# Redesigning a nanobody against a DUF1659 protein

The target was a DUF1659 domain-containing protein from Lacticaseibacillus.

Target sequence: MSRNITSQTIVYTLTDPENEAFKQVRRMNNVDPDAKDEELLAIGQAFAKLYPNAALTSTVLQQQAAIVA

Starting nanobody, numbered sequentially along the chain: QVQLQESGGGLVQPGGSLRLSCAASGRTSSIDLDGWFRQAPGKGREFVASIITIGGYIDYTDSVKGRFTISRDNAKNTMYLQMNNLKPEDTATYYCARVDIDLRGPPPYVELHWGQGTQVTVSS

Modelled complex:
């Protein structure tokens, strides 16, 4: 019995502590199941760098899996 | 060390097409996040599209989905934005950006580079 990841999506949320109206959500579909957590977090930080005061405040990995015998 | 140069902007009628290019010089990292942003007069810089070298993930802002296509030619170290069915609201200065992601270096692992911008004007 095992779980086979059939799809995964990562959702990054960027906020600005000095501007409560600022919120950016970045969604990456079809994330490689072999991607490392460190790589995924670095990508989230890269998105935050594109805005002068943004912080990465949430990183959520969403997975679908099949249970197979 | 990384230098980005946009080209391909111009004046086009509504419904027209343009292809923007962003040529990068210098080679710095194993993971690159490349993107296009735009800024209309009096407004903030807005995300348009991005592409990541790992896995080839592509993202678009909702207002350009189905009309714009981002792509990359790794041999030429050049990113493209194909813009079809252009509308007056697409008028802006378009900037390319690259965030180098180097997990082998010391923190912070990321370094941001911007191009100088290219003007796109959609007007009859």
């Amino acid at each position: 019995m095992s779980r086979n990841i059939t799809s995964q999506t990562i959702v990054y949320t960027l906020t600005d502590p000095e501007n409560e109206a600022f919120k950016q959500v970045r969604r990456m579909n079809n994330v490689d199941p072999d991607a490392k957590d460190e790589e995924l977090l670095a990508i989230g930080q890269a998105f935050a760098k594109l805005y002068p005061n943004a912080a990465l405040t949430s990183t959520v990995l969403q997975q679908q899996a099949a249970i197979v015998a | 060390q990384v230098q980005l140069q946009e080209s391909g902007g111009g004046l086009v009628q509504p419904g027209g097409s343009l292809r923007l290019s962003c040529a990068a010089s210098g080679r710095t990292s194993s993971i690159d996040l490349d993107g296009w942003f735009r800024q209309a007069p009096g407004k903030g810089r807005e995300f348009v599209a991005s592409i990541i070298t790992i896995g080839g993930y592509i993202d678009y802002t909702d207002s350009v989905k189905g009309r714009f296509t981002i792509s990359r030619d790794n041999a030429k170290n050049t990113m493209y934005l194909q813009m079809n069915n252009l509308k007056p609201e697409d008028t802006a200065t378009y900037y390319c950006a690259r965030v180098d992601i180097d997990l082998r270096g010391p923190p912070p692992y990321v370094e941001l580079h911007w191009g100088q911008g290219t003007q796109v004007t959609v007007s009859s």

All structures and outcomes here came from computation, not from experimental measurement.

## Isoleucine 31 to phenylalanine

This CDR1 variant ranked about level with the starting design, which remained the running best. Ile31 had only grazed the target's Glu39, whereas the larger ring packed against both Glu39 and Ile43. Other contacts formed too, but the binder's Tyr57 lost touch with the target's Asn29 and Asn30, perhaps cancelling the gain.

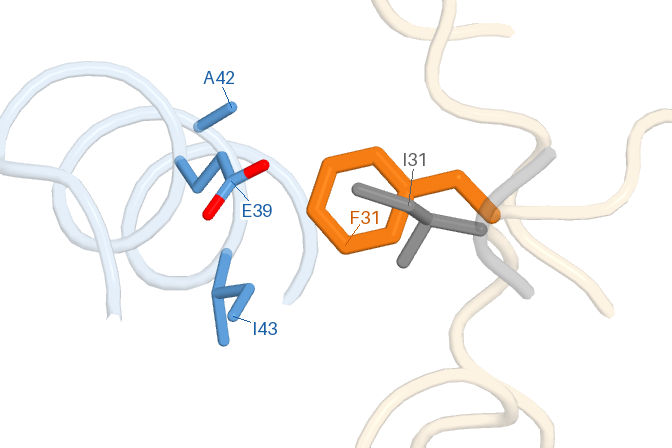
Isoleucine 31 to phenylalanine near the target's Glu39, Ala42 and Ile43, with the old side chain gray, the new one orange and target residues blue. In every panel, a dashed line is a polar contact in that particular model; the description keeps to bonds found in a majority of the models.

## Isoleucine 31 to threonine, leucine 33 to isoleucine, aspartate 59 to glycine

Together, these changes in CDR1 and CDR2 were predicted to bind worse. No reliable binding position emerged. Leu33 had rested on the target's Ala46 and Phe47, and isoleucine, which branches nearer the backbone, may have fitted poorly, though the other changes could equally be responsible.

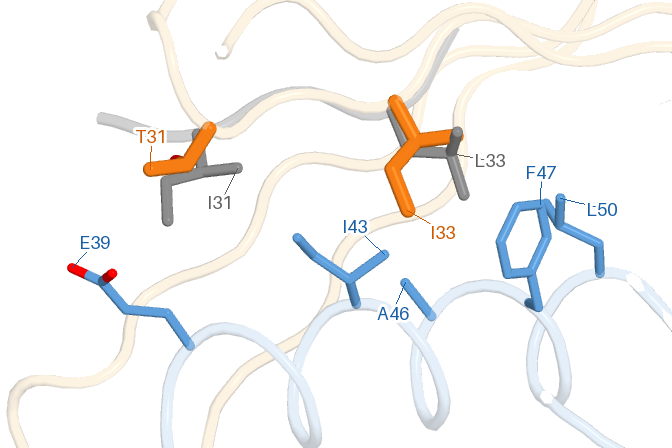
Leucine 33 to isoleucine and isoleucine 31 to threonine, with the target's Glu39, Ile43, Ala46, Phe47 and Leu50.

## Serine 50 to isoleucine

Isoleucine at this CDR2 position left the ranking essentially unchanged and was not kept. It packed against the target's Phe47, which serine had only brushed. Meanwhile, the binder's Phe37 and Ile52 lost packing and its Tyr57 lost a hydrogen bond to the target's Asp32 backbone, suggesting that the extra bulk merely traded contacts.

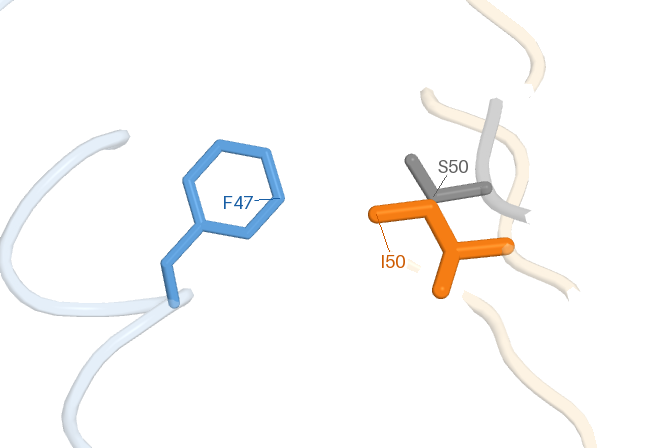
Serine 50 to isoleucine beside the target's Phe47.

## Leucine 33 to phenylalanine, tyrosine 109 to phenylalanine, leucine 112 to alanine

This variant, altered in CDR1 and CDR3, ranked alongside the starting design without replacing it. Phe33 kept leucine's contacts with the target's Ala46 and Phe47 and also reached Leu50, while shortening the binder's residue 112 gave up packing on that same leucine. The two effects may have balanced. Neither side chain at 109 touched the target consistently.

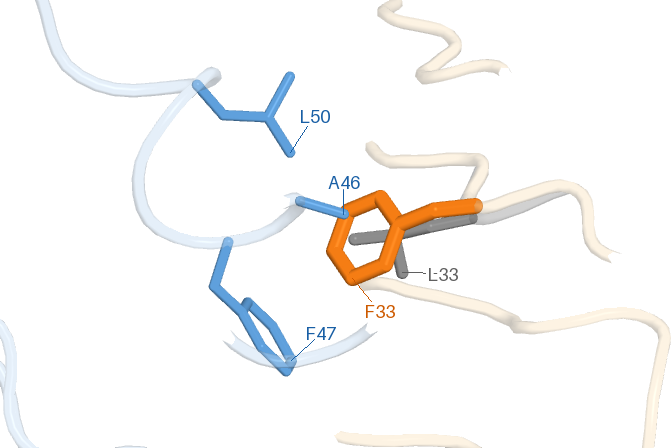
Leucine 33 to phenylalanine with the target's Ala46, Phe47 and Leu50.

## Leucine 33 to alanine, serine 50 to aspartate, valine 99 to proline

These changes, one in each CDR, ranked lower. The complex could not be modelled with confidence. The binder's Leu33 and Val99 had covered a nonpolar patch formed by the target's Ala46, Phe47 and Leu50. Alanine offers less surface, proline constrains the backbone, and aspartate brings charge to that patch, so any could have hurt.

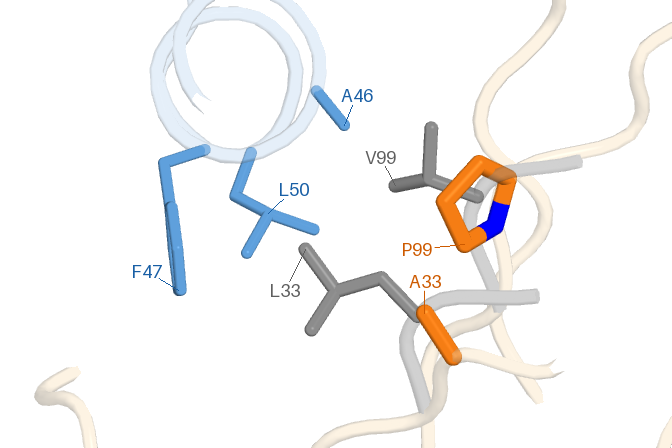
Leucine 33 to alanine and valine 99 to proline, overlaid on the earlier pose with the target's Ala46, Phe47 and Leu50.

## Isoleucine 31 to phenylalanine, isoleucine 54 to valine

With this pair, the nanobody was predicted to bind far better, and the variant became the running best. Phe31 again packed on the target's Glu39 and Ile43, while Val54 in CDR2 withdrew from isoleucine's faint contact with them. The binder's Tyr57 again let go of Asn29 and Asn30, but its Ser50 now packed on the target's Phe47, and its Asp59 hydrogen-bonded to the backbone of Arg27.

Since Phe31 alone had made little difference, Val54 mattered in this pairing, possibly by leaving room for the ring.

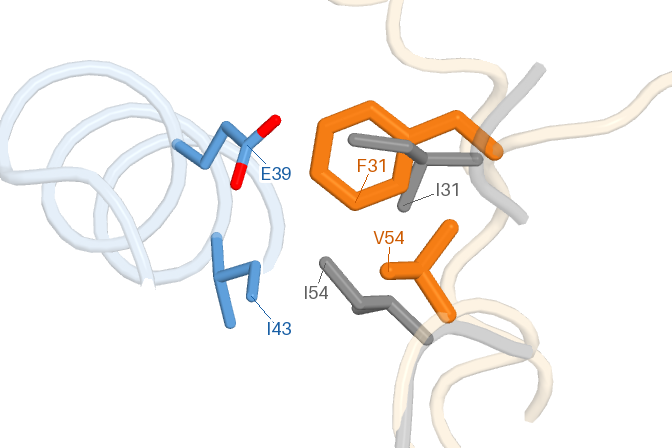
Isoleucine 31 to phenylalanine and isoleucine 54 to valine, with the target's Glu39 and Ile43.

## Leucine 33 to valine, serine 50 to arginine, aspartate 59 to glutamate

This CDR1 and CDR2 variant ranked far below the running best. Its placement on the target was uncertain. The binder's Leu33 and Ser50 had both packed on the target's Phe47, an awkward neighbour for a long, charged side chain. Asp59 had formed a salt bridge with the target's Arg26, and glutamate keeps the charge but alters the reach. The individual effects could not be separated.

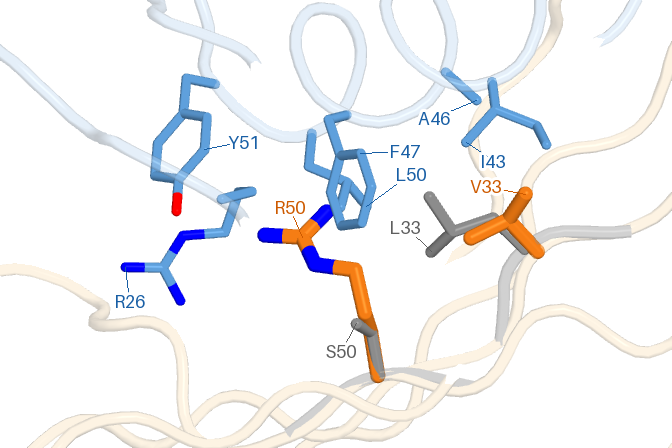
Leucine 33 to valine and serine 50 to arginine, overlaid on the earlier pose with the target's Arg26, Ile43, Ala46, Phe47, Leu50 and Tyr51.

## Proline 107 to arginine, proline 108 to valine, leucine 112 to alanine

These CDR3 changes ranked higher, and all three were carried forward. Val108 packed on the target's Ala42, where proline had leaned on Gln45. Residue 107 made no lasting contact in either form, and Ala112 only skimmed the target's Lys49, against which leucine had packed. Removing the prolines may have let the loop settle differently, but the contacts did not clearly explain the gain.

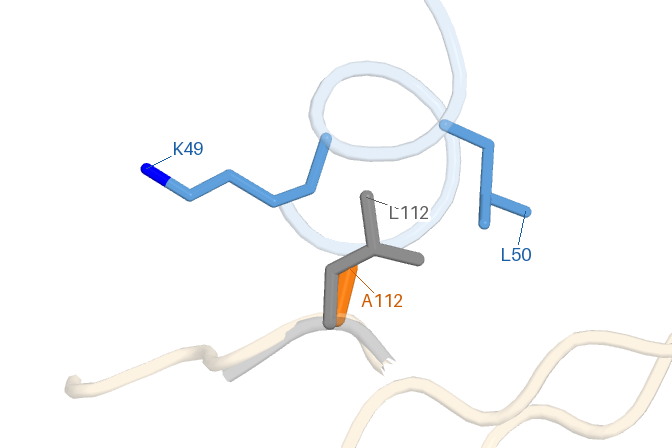
Leucine 112 to alanine near the target's Lys49 and Leu50.

## Phenylalanine 31 to serine, leucine 103 to methionine

Predicted binding was far worse with these CDR1 and CDR3 changes. Met103 preserved leucine's packing on the target's Glu38, Glu39 and Ala42, but small, polar Ser31 lost the ring's hold on Glu39 and Ile43. That made position 31 the likelier cause, although the binder's Val108 also slipped off Ala42.

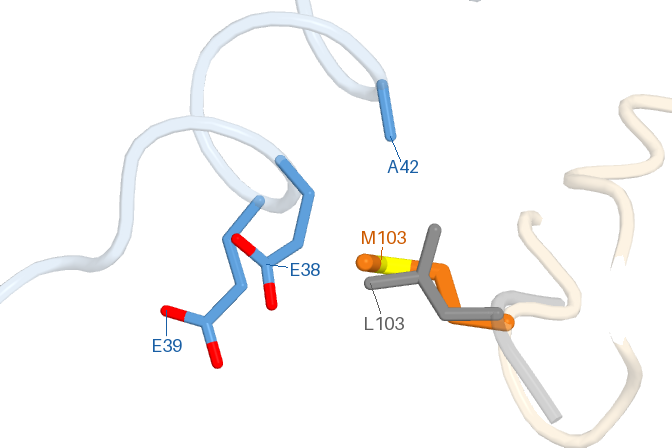
Leucine 103 to methionine with the target's Glu38, Glu39 and Ala42.

## Phenylalanine 31 to valine, isoleucine 52 to glutamine, valine 99 to phenylalanine

Spread over all three CDRs, these changes ranked much lower. No dependable model of the complex resulted. The binder's Phe31 and Ile52 had both covered the target's Ile43, and their replacements were smaller and more polar, respectively. A ring at 99 may also have crowded the target's Ala46 and Leu50, where valine had fitted.

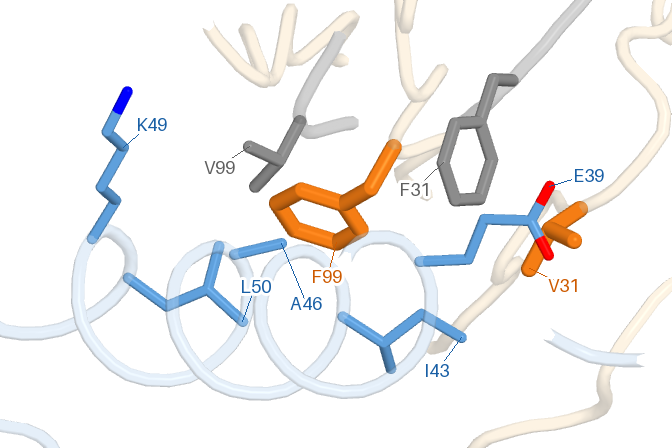
Valine 99 to phenylalanine and phenylalanine 31 to valine, with the target's Glu39, Ile43, Ala46, Lys49 and Leu50.

## Leucine 33 to methionine, isoleucine 52 to leucine, tyrosine 57 to phenylalanine

This CDR1 and CDR2 variant was predicted to bind far worse. Its position on the target was left in doubt. The binder's Tyr57 had packed on the target's Met28 and Val31 and hydrogen-bonded to the Asp32 backbone, and phenylalanine lacks its hydroxyl. The other changes kept hydrophobicity but altered shape, which may also have mattered.

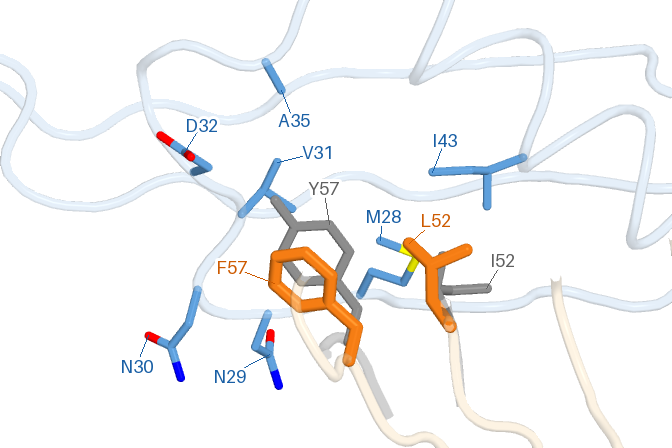
Tyrosine 57 to phenylalanine and isoleucine 52 to leucine, with the target's Met28, Asn29, Asn30, Val31, Asp32, Ala35 and Ile43.

## Leucine 33 to lysine, aspartate 59 to glutamate

The ranking fell sharply with this CDR1 and CDR2 pair. Again, no convincing binding position was found. Lysine would place a charge where leucine had met the target's nonpolar Ala46 and Phe47, which is usually costly. Glu59, shared with an earlier low-ranking variant, may also have disturbed the pairing with the target's Arg26.

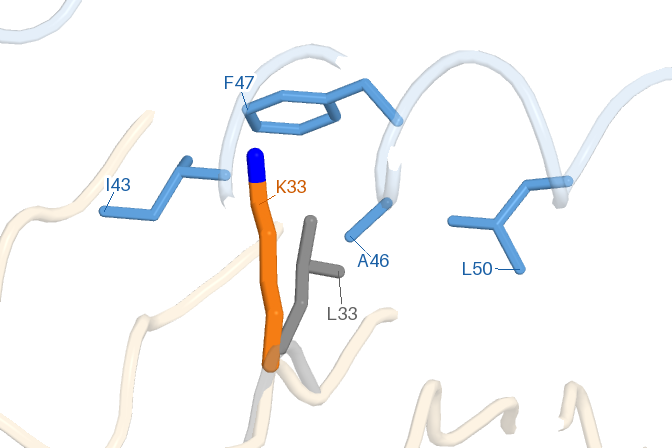
Leucine 33 to lysine, overlaid on the earlier pose with the target's Ile43, Ala46, Phe47 and Leu50.

## Valine 110 to leucine

This single CDR3 change was predicted to bind better and gave a new running best. Leucine retained valine's packing on the target's Ala46 and Lys49 and extended to Gln45. Its extra length probably covered more of the helix, including the nonpolar stems of those polar side chains, outweighing the lost contact between the binder's Ile101 and the target's Ala42.

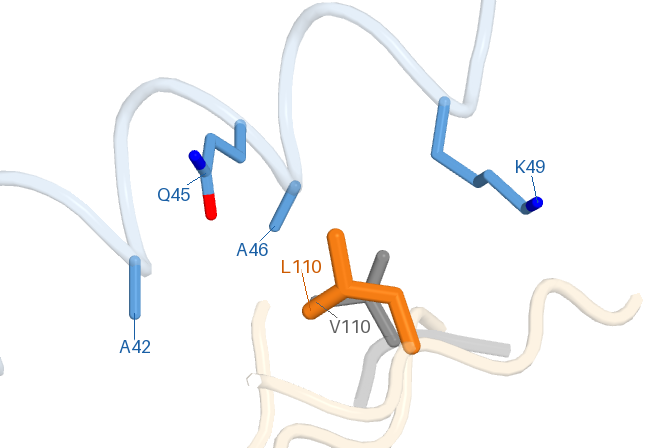
Valine 110 to leucine with the target's Ala42, Gln45, Ala46 and Lys49.

## Leucine 103 to phenylalanine

A ring at this CDR3 position ranked about the same, so leucine stayed. Phe103 added the target's Ala42 to leucine's contacts with Glu38 and Glu39, and the binder's Ile101 regained Ala42 as well. The extra packing brought no clear predicted benefit.

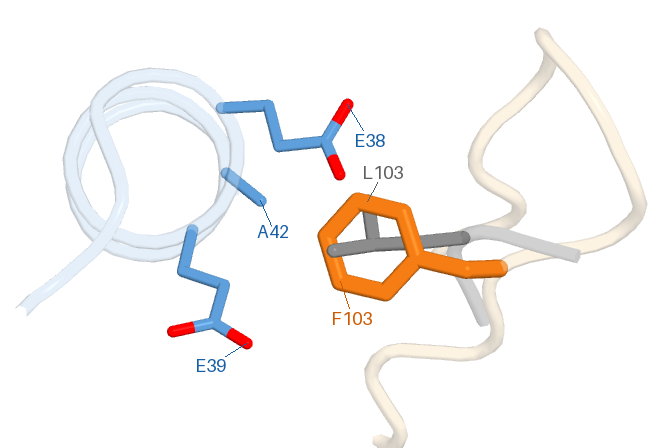
Leucine 103 to phenylalanine with the target's Glu38, Glu39 and Ala42.

## Aspartate 59 to leucine, valine 99 to tyrosine, valine 108 to tryptophan

These CDR2 and CDR3 changes ranked far lower. The model offered no trustworthy arrangement of the two proteins. Leucine could not reproduce aspartate's salt bridge with the target's Arg26. Both valines had sat against the target's helix, Val99 at Ala46, Lys49 and Leu50 and Val108 at Ala42, where large rings may not have fitted.

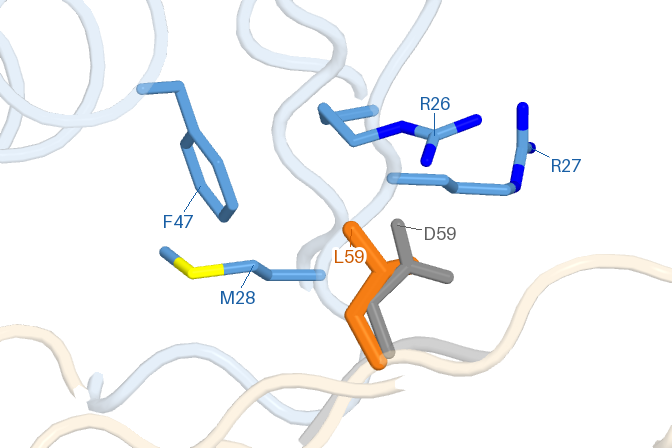
Aspartate 59 to leucine, overlaid on the earlier pose with the target's Arg26, Arg27, Met28 and Phe47.

## Phenylalanine 31 to tyrosine, isoleucine 101 to leucine, leucine 103 to aspartate

This CDR1 and CDR3 variant was predicted to bind much worse. Tyr31 kept only glancing contact with the target's Glu39 and Ile43. Asp103 lost leucine's packing on Glu38 and Glu39, plausibly through repulsion between like charges. Leu101 held the target's Ile43 and Ala46 and added Ala42, making it the least likely cause.

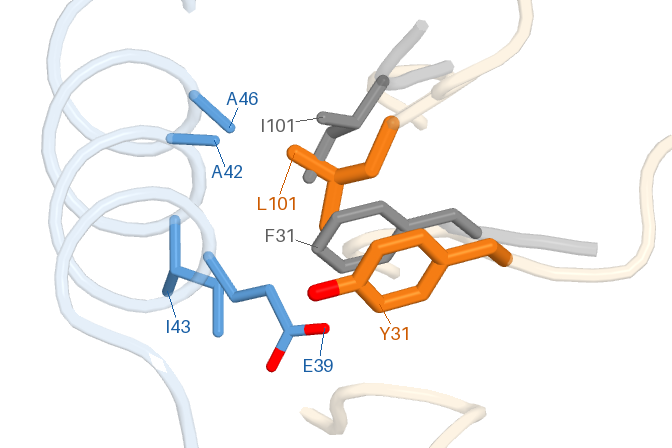
Isoleucine 101 to leucine and phenylalanine 31 to tyrosine, with the target's Glu39, Ala42, Ile43 and Ala46.

## Alanine 112 to valine

The ranking hardly moved with this CDR3 change, and alanine was retained. Val112 packed on the target's Lys49, which alanine had only grazed, but the binder's Val99 lost its contact with that lysine. One contact seemed simply to replace another.

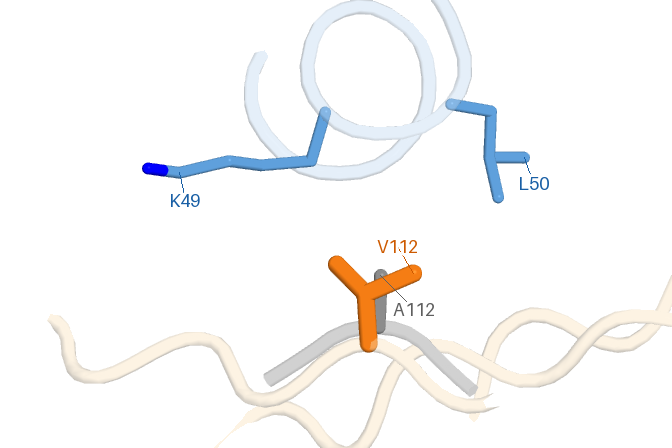
Alanine 112 to valine near the target's Lys49 and Leu50.

## The final design

The best design overall carried Phe31, Val54, Arg107, Val108, Leu110 and Ala112. It was predicted to bind far better than the starting nanobody, with a confidently modelled interface.

Final sequence: QVQLQESGGGLVQPGGSLRLSCAASGRTSSFDLDGWFRQAPGKGREFVASIITVGGYIDYTDSVKGRFTISRDNAKNTMYLQMNNLKPEDTATYYCARVDIDLRGPRVYLEAHWGQGTQVTVSS

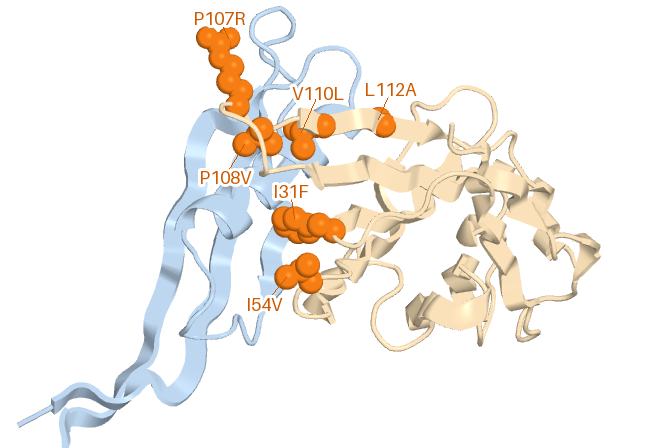
The whole final complex, with the target pale blue, the binder pale orange and side chains that differ from the start as orange spheres.

## What this target wants from a binder

The predictions favored hydrophobic coverage of the target's helical surface from Glu38 to Leu50. On the binder, that meant phenylalanine at 31 paired with valine at 54, leucine at 33, isoleucine at 52 and 101, compact valines at 99 and 108, and leucine at 103 and 110. Phenylalanine appeared tolerable at 33 and 103, and position 112 was permissive. The framework's Phe37 and Trp114 also covered the target's Leu50.

Beside the helix, the models favored keeping the binder's Tyr57, with its hydrogen bond to the target's Asp32 backbone, and its Asp59, paired with the target's Arg26.

The predictions argued against small or polar residues at binder position 31, charges at 33, 50 or 103, and rings or proline at 99. These warnings came from combined changes, so each is tentative. Added contacts alone often left the ranking unchanged, particularly when they displaced existing ones.